# Editing a nanobody against phosphocarrier protein NPr

The target was phosphocarrier protein NPr from Pontiella.

Target sequence: MYLREKEGTLDTHSQIVRINSRFGLHMRPAAEISKVASNFDAIVVFYKGVRIAHAHSVVEMLMLGAFHGDELKMTSVGSDAKEALKAIADLLADYSDDQSPQDIDSEAA

Starting nanobody, numbered sequentially like the target: QVQLVESGGGLVQAGGSLRLSCAASGFLLSSGVPAWYRQAPGKEREWVAAIDPYGGIKKYADSVKGRFTISRDNAKNTVYLQMNSLKPEDTAVYYCYVIGYDEYWGQGTQVTVSA

In silico complex, binder last:
Amino acid sequence: MYLREKEGTLDTHSQIVRINSRFGLHMRPAAEISKVASNFDAIVVFYKGVRIAHAHSVVEMLMLGAFHGDELKMTSVGSDAKEALKAIADLLADYSDDQSPQDIDSEAA
Amino acid sequence: QVQLVESGGGLVQAGGSLRLSCAASGFLLSSGVPAWYRQAPGKEREWVAAIDPYGGIKKYADSVKGRFTISRDNAKNTVYLQMNSLKPEDTAVYYCYVIGYDEYWGQGTQVTVSA
């Protein structure tokens, strides 16, 4: 994991996150991310190339088209920016697709 | 080619108001998160406000809540900071900033609030 913080700003953070779910960034992880993001005083956004999705919007995250193994840039701005970014990164790293018969629980992250 | 250009700064008496504008060219503001920062003499640059790409969610530093309002005009590719009830402590250079896949800073506009 790489986190580069721009000098002179404490309220702006970014990092690269990897999608560990075998089904990509689908409804269940998107809903969990949206719920977590709503707890923080920060604006969190995912980027896949030119596509952008707010972490508070399940629909936008689904439209991102993120597949298993994709790396997304994630940015966070606000009073809780660092904490929000960490919480969502941890959620993605720890995510399990145990509901799927095709999937072995992926702890990669 | 990519630019953020701030305007609207100046000298104002305490209790007064100013409206800052930041016009983006070479990219769409909806491709990232526009924000305002400020830097007072001898202090670190501090975050002031941010707005999500669609304008539905706005966040503010505690020091400006209730006095400052961030907004955007998609047709003009411009983000604004309305500053009301200004205090001498608000004196600073105000910077427009956008973070997306890339990160951009404006050159800054001076706001001076006299007692």

All structures and binding outcomes here are computational predictions, with no experiment behind them.

## CDR2 and CDR3 at the target's strands

Ala50Val was predicted to weaken binding. Ala50, in the binder's CDR2, had rested against target Val77, and with valine no reliable bound arrangement emerged. The spot may have room for a methyl group but not for a branched side chain.

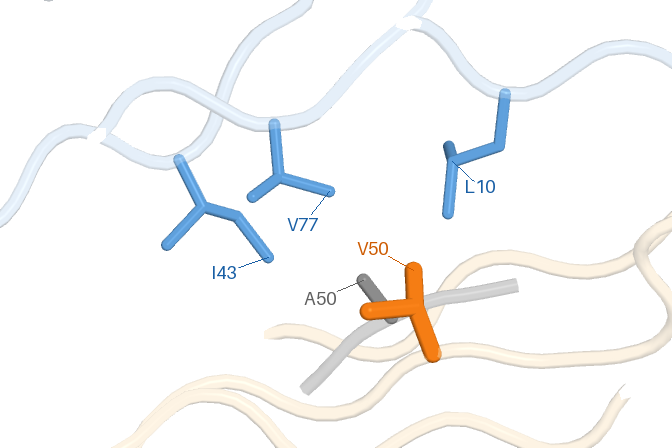
Ala50Val near target Leu10, Ile43 and Val77, with the old side chain in gray, the new one in orange and target residues in blue. Throughout, dashed lines are the polar contacts of just the one model drawn; the text counts only contacts that most of the models share.

The Tyr101Leu mutant was expected to bind more avidly than the parent sequence. This CDR3 position kept its backbone hydrogen bond to target Lys73, and leucine added packing against target Tyr47. The smaller aliphatic side chain probably fitted against that ring more easily. This mutant became the parent sequence.

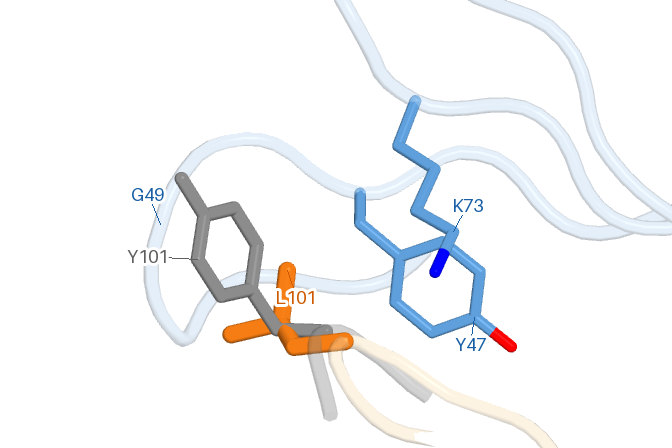
Tyr101Leu with target Tyr47, Gly49 and Lys73.

## CDR1 and its neighbors in the site

Ser31Gly, in CDR1, had a neutral influence on predicted binding and was not kept. Serine had only grazed target Tyr47 and Ile52, and glycine still grazed Tyr47, so there was apparently little to lose.

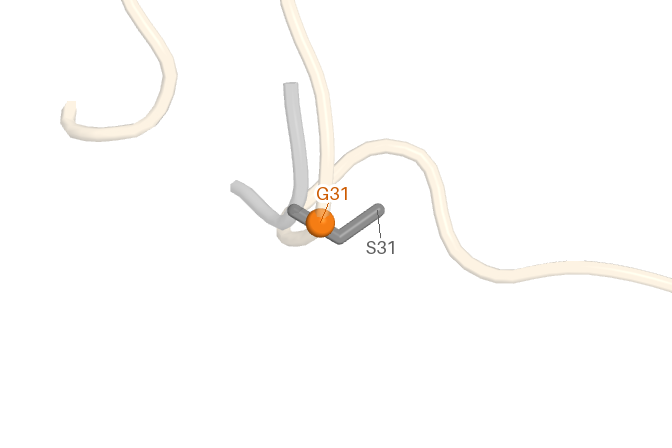
Ser31Gly, with no target residue near enough to be drawn.

With Val33Glu/Tyr97Arg, the binder's predicted engagement with the target was severely impaired. Val33 of CDR1 had sat on a hydrophobic patch formed by target Ile43, Val45 and Val77. Glutamate lost Val45 and hydrogen-bonded to target Thr75. In CDR3, Arg97 brushed target Leu10 and His13, where tyrosine had made no lasting contact. Elsewhere, binder Leu101 reached target Gly49, and binder Tyr54 left target Ile52. Burying a charge on the patch was a plausible cost, although neither edit was tested alone.

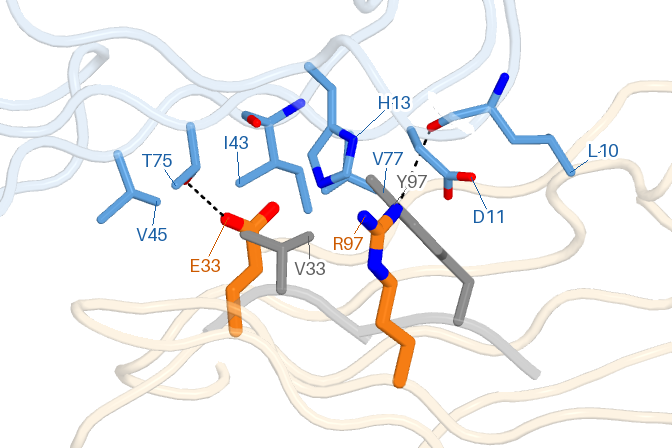
Val33Glu/Tyr97Arg with target residues including Leu10, His13, Ile43, Val45, Thr75 and Val77.

With Val33Arg/Leu101Tyr, the modelled complex seemed far more loosely bound, and no dependable docking was found. The binder had docked with Tyr101 at the start, so suspicion fell on arginine, a long, charged side chain replacing valine on the hydrophobic patch. Giving up leucine's packing on target Tyr47 probably added to the loss.

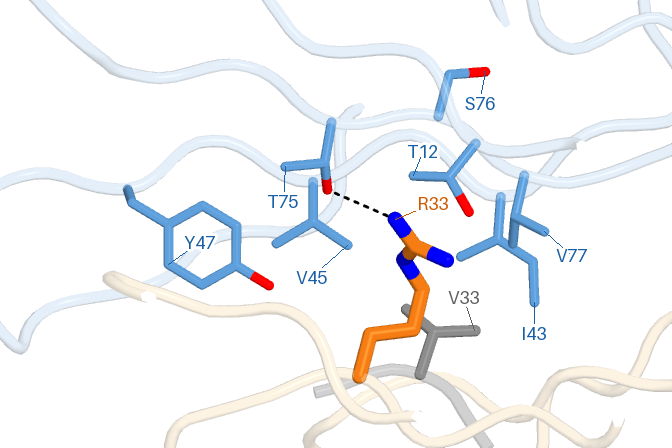
The Val33Arg edit with nearby target residues, including Ile43, Val45 and Val77.

## CDR3 and the rim of the site

Gly100Asn was classified as reducing predicted affinity. The backbone of binder Gly100 had hydrogen-bonded to target Lys73, whereas asparagine only skimmed target Tyr47, Lys73 and Thr75. Glycine may allow a backbone shape or a close approach that this bond requires.

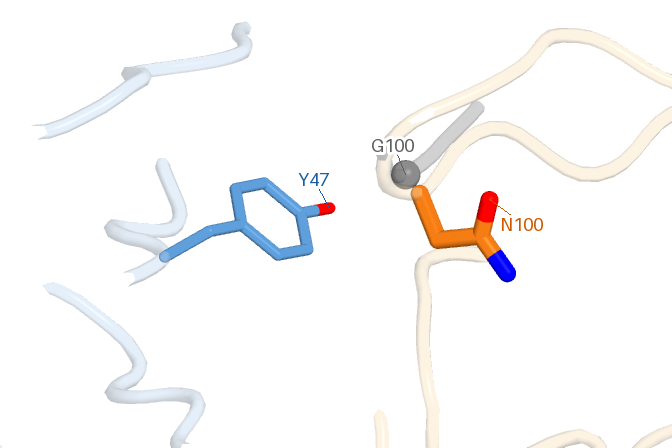
Gly100Asn beside target Tyr47.

Asp102Glu left computed binding essentially unchanged and was not carried forward. Both acidic side chains made only glancing contact with target Lys73, so the extra methylene in CDR3 brought no salt bridge.

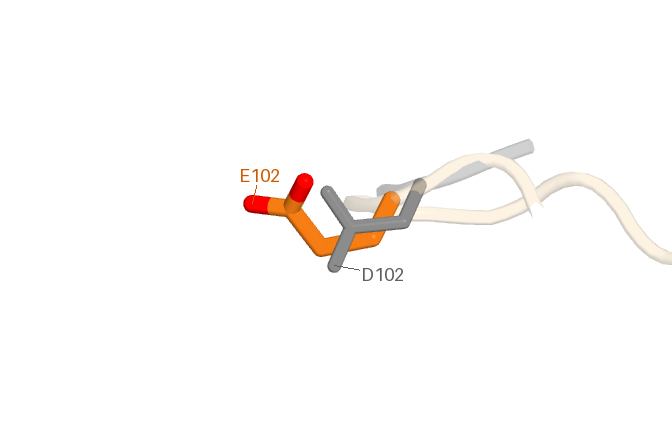
Asp102Glu, with no target residue within drawing range.

The Ser30Ala mutant was expected to bind about as well as the parent sequence, which was retained. This CDR1 position lay just within reach of target Ile52 before and after, suggesting that the hydroxyl contributed little.

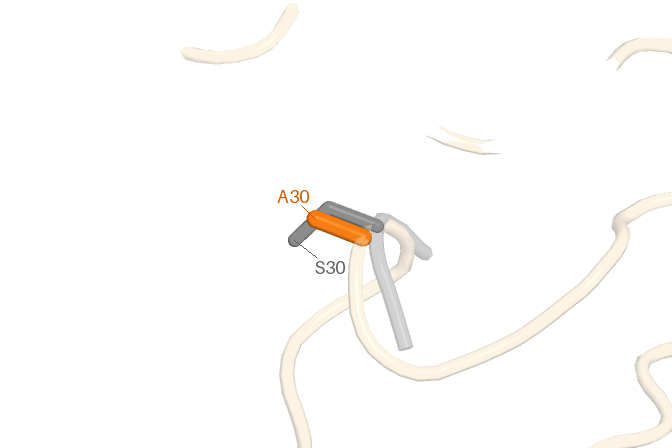
Ser30Ala, with no target residue close enough to show.

## The CDR2 and CDR3 backbones and nearby side chains

Ala50Pro/Ile57Pro, within CDR2, strongly disfavored binding in the prediction. In the parent sequence, Ala50 had packed against target Val77 and Ile57 against target His54, but the mutant could not be placed with confidence. Proline removes a backbone NH and restricts the chain, so either edit could have distorted the strands supporting the loop.

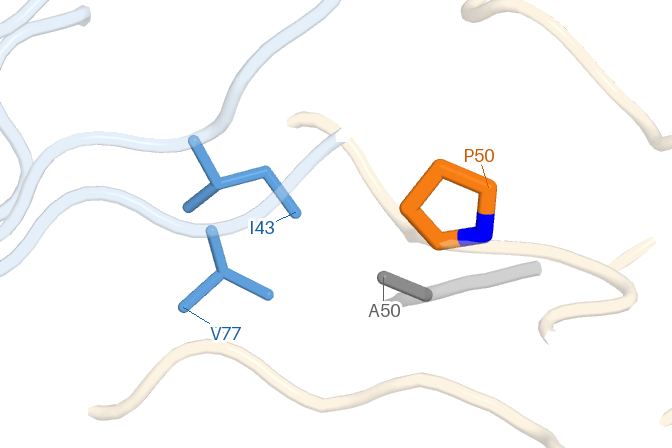
The Ala50Pro edit with target Ile43 and Val77.

When the binder took on Gly100Ile, its expected engagement was greatly impaired. As with asparagine, the backbone bond to target Lys73 gave way to faint contacts with Tyr47, Lys73 and Thr75. Binder Leu101 also came off target Tyr47 and binder Tyr54 off target Ile52, although binder Pro53 gained target His54. Polar and nonpolar replacements had now both lost the bond, pointing to a need for glycine itself. Isoleucine's β-branch may have made it the more disruptive.

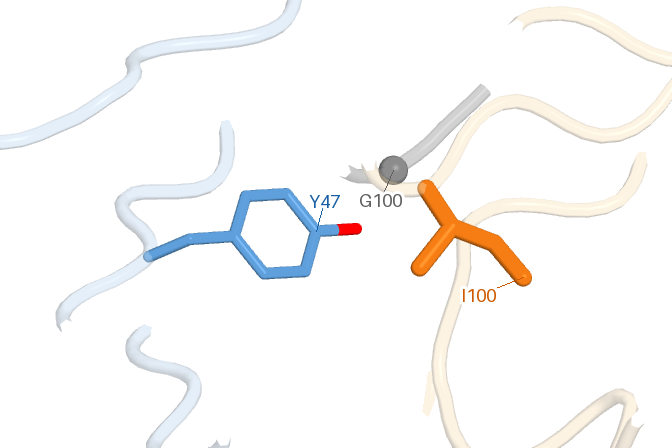
Gly100Ile beside target Tyr47.

With Ile99Thr, the predicted complex seemed more loosely bound. Threonine preserved both of this CDR3 position's contacts, a backbone hydrogen bond to target Tyr47 and packing on target Thr75. CDR2 shifted, however: binder Asp52, Pro53 and Tyr54 made new contacts with target His54, while Pro53 lost target Val45, Tyr54 lost target Glu60 and Ile57 lost His54. These exchanges did not clearly explain the result, though threonine offers less nonpolar surface to bury.

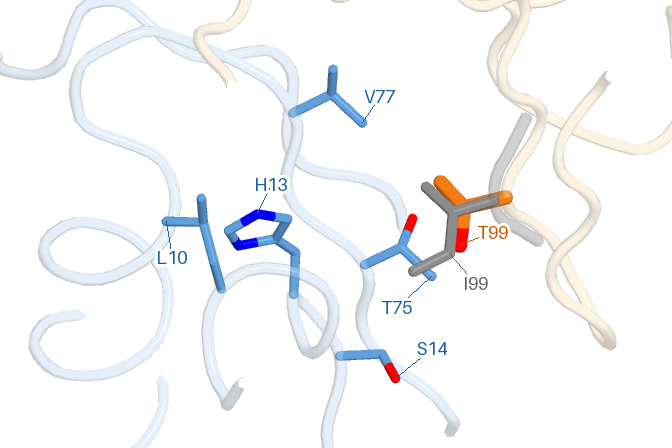
Ile99Thr with target Leu10, His13, Ser14, Thr75 and Val77.

Tyr97Phe/Glu103Asn, at the two ends of CDR3, fell into the affinity-reducing class of predictions. Position 97 had no persistent target contact with either ring. Glu103 had grazed target Thr9, and asparagine instead hydrogen-bonded to target Glu5. The contacts did not account for the decline, and the two edits could not be separated.

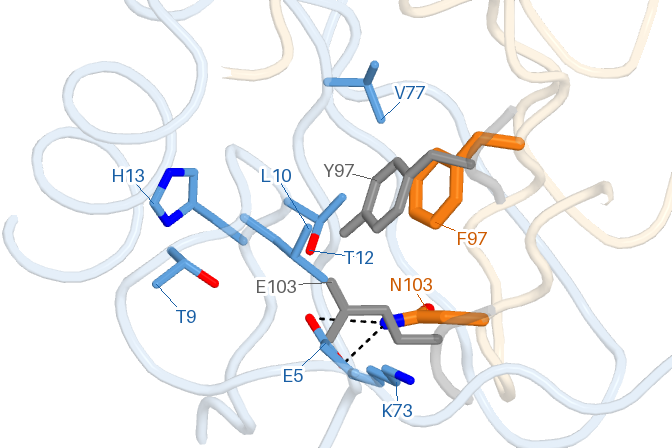
Tyr97Phe/Glu103Asn with target residues including Glu5, Thr9, Thr12 and His13.

## CDR2 and CDR1 around target Ile52 and His54

Pro53Ile/Gly56Ile, in CDR2, was predicted to strengthen binding greatly. Pro53 had packed on target Val45 and Ile52. Isoleucine packed on target Ile52 and His54 and formed a backbone hydrogen bond to His54, perhaps because replacing proline freed the backbone and supplied an NH. Binder position 56 had no stable target contact before or after.

Nearby, binder Tyr54 gained target His54 and left target Ile52, while binder Val33 lost Val45 and binder Ile57 lost His54. Position 53 offered the more direct explanation, but Ile56 could have helped shape the loop, so the credit belonged to the pair. Both edits entered the parent sequence.

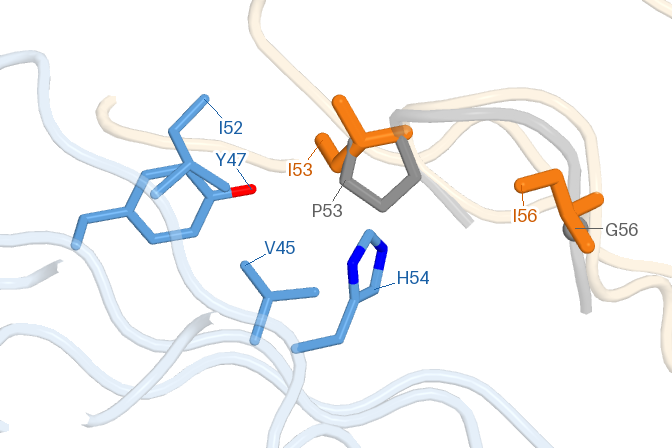
Pro53Ile/Gly56Ile with target Val45, Tyr47, Ile52 and His54.

The Ser31Tyr mutant was expected to bind much as the parent sequence did, and was set aside. Tyrosine turned serine's light contacts into a backbone hydrogen bond to target Tyr47 and packing on target Ile52, with no evident net benefit. Since glycine had also been neutral, this CDR1 position appeared tolerant of very different sizes.

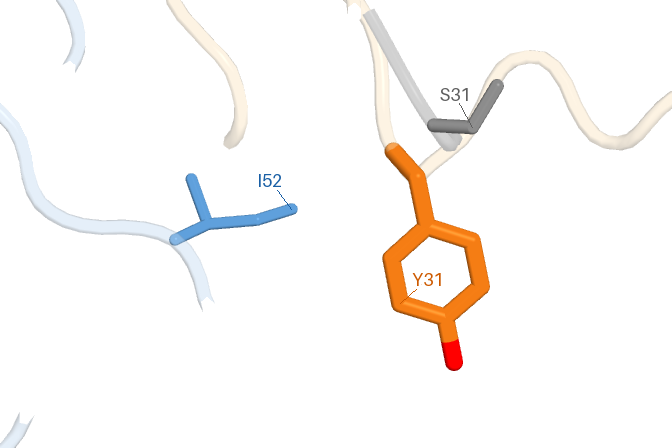
Ser31Tyr beside target Ile52.

Ile53Tyr disfavored binding in the model. Tyrosine kept the packing on target Ile52 and His54 and the backbone bond to His54, and also reached target Tyr47. Binder Tyr54 regained target Ile52, but binder Ile57 lost target His56. The bulky ring may have nudged CDR2 into a poorer fit despite the added contacts.

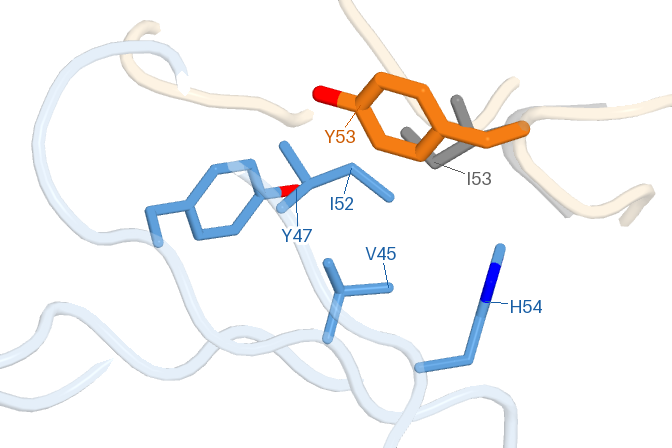
Ile53Tyr with target Val45, Tyr47, Ile52 and His54.

With Ile53Asn, engagement was likewise predicted to be impaired. Asparagine still lay against target Ile52 and His54 and hydrogen-bonded to His54. It is close to isoleucine in size, so its polar amide was probably the poorer partner for this surface. Taken with tyrosine, it suggested a preference for a medium-sized aliphatic side chain.

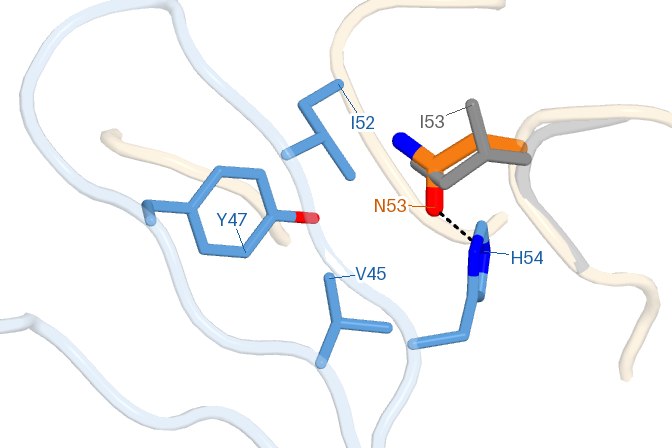
Ile53Asn with target Val45, Tyr47, Ile52 and His54.

With Ser31Leu/Asp52Leu, the computed complex seemed much more loosely bound, with no trustworthy binding mode. Binder Ser31 had only brushed target Tyr47 and Ile52, whereas binder Asp52 had packed against target Ile43 and His54. Position 31 had tolerated glycine and tyrosine, making Asp52Leu the likelier cause, though it was not isolated. Aspartate's compact, polar side chain may help hold the CDR2 turn in shape.

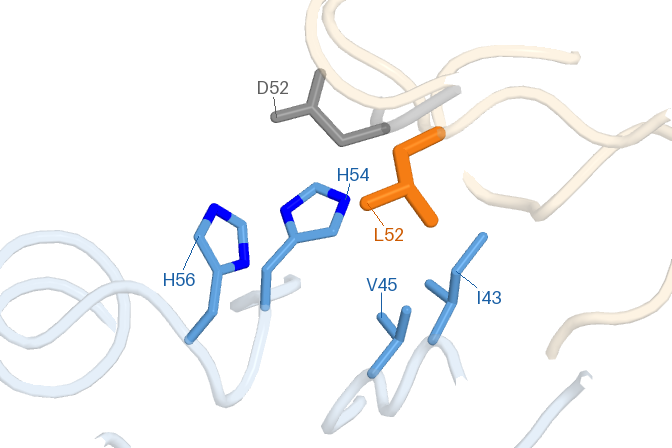
The Asp52Leu edit with target Ile43, Val45, His54 and His56.

## The resulting nanobody and what NPr favors

The best design overall carried Pro53Ile/Gly56Ile/Tyr101Leu. Its interface was modelled with confidence, and it was predicted to bind far better than the starting nanobody.

Final sequence: QVQLVESGGGLVQAGGSLRLSCAASGFLLSSGVPAWYRQAPGKEREWVAAIDIYGIIKKYADSVKGRFTISRDNAKNTVYLQMNSLKPEDTAVYYCYVIGLDEYWGQGTQVTVSA

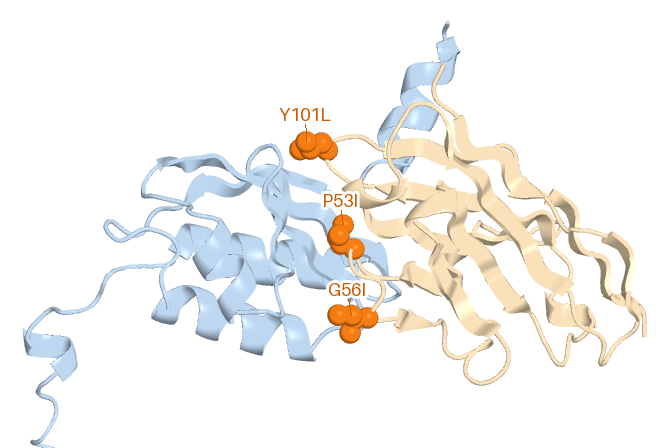
The whole final complex, with the target in pale blue, the binder in pale orange and side chains that differ from the start as orange spheres.

The predictions favored a binder that covers the target's strands with compact nonpolar side chains and anchors itself through backbone hydrogen bonds. In CDR2, that meant Ile53, introduced together with Ile56, against target Ile52 and His54. In CDR3, it meant Ile99 on target Thr75 and Leu101 on target Tyr47, with the backbones of Gly100 and Leu101 bonded to target Lys73. Between the loops, small residues were favored, with binder Val33 on target Ile43 and binder Ala50 on target Val77.

Binder Asp52 and Tyr54 also lay against target His54, and binder Ile57 against target His56. Three unedited binder residues completed the site: Lys59 in a salt bridge with target Asp41, Trp47 on target Gly78 and Ser79, and Arg45 on target Leu10.

The predictions argued against adding a side chain at binder position 100, branching at 50, threonine at 99, and an aromatic or polar residue at 53. On the weaker evidence of paired edits, they also discouraged charge at 33, leucine at 52 and prolines at 50 and 57. Binder positions 30, 31 and 102 accepted the single edits tried without gain, and extra contacts alone were no guarantee of better predicted binding.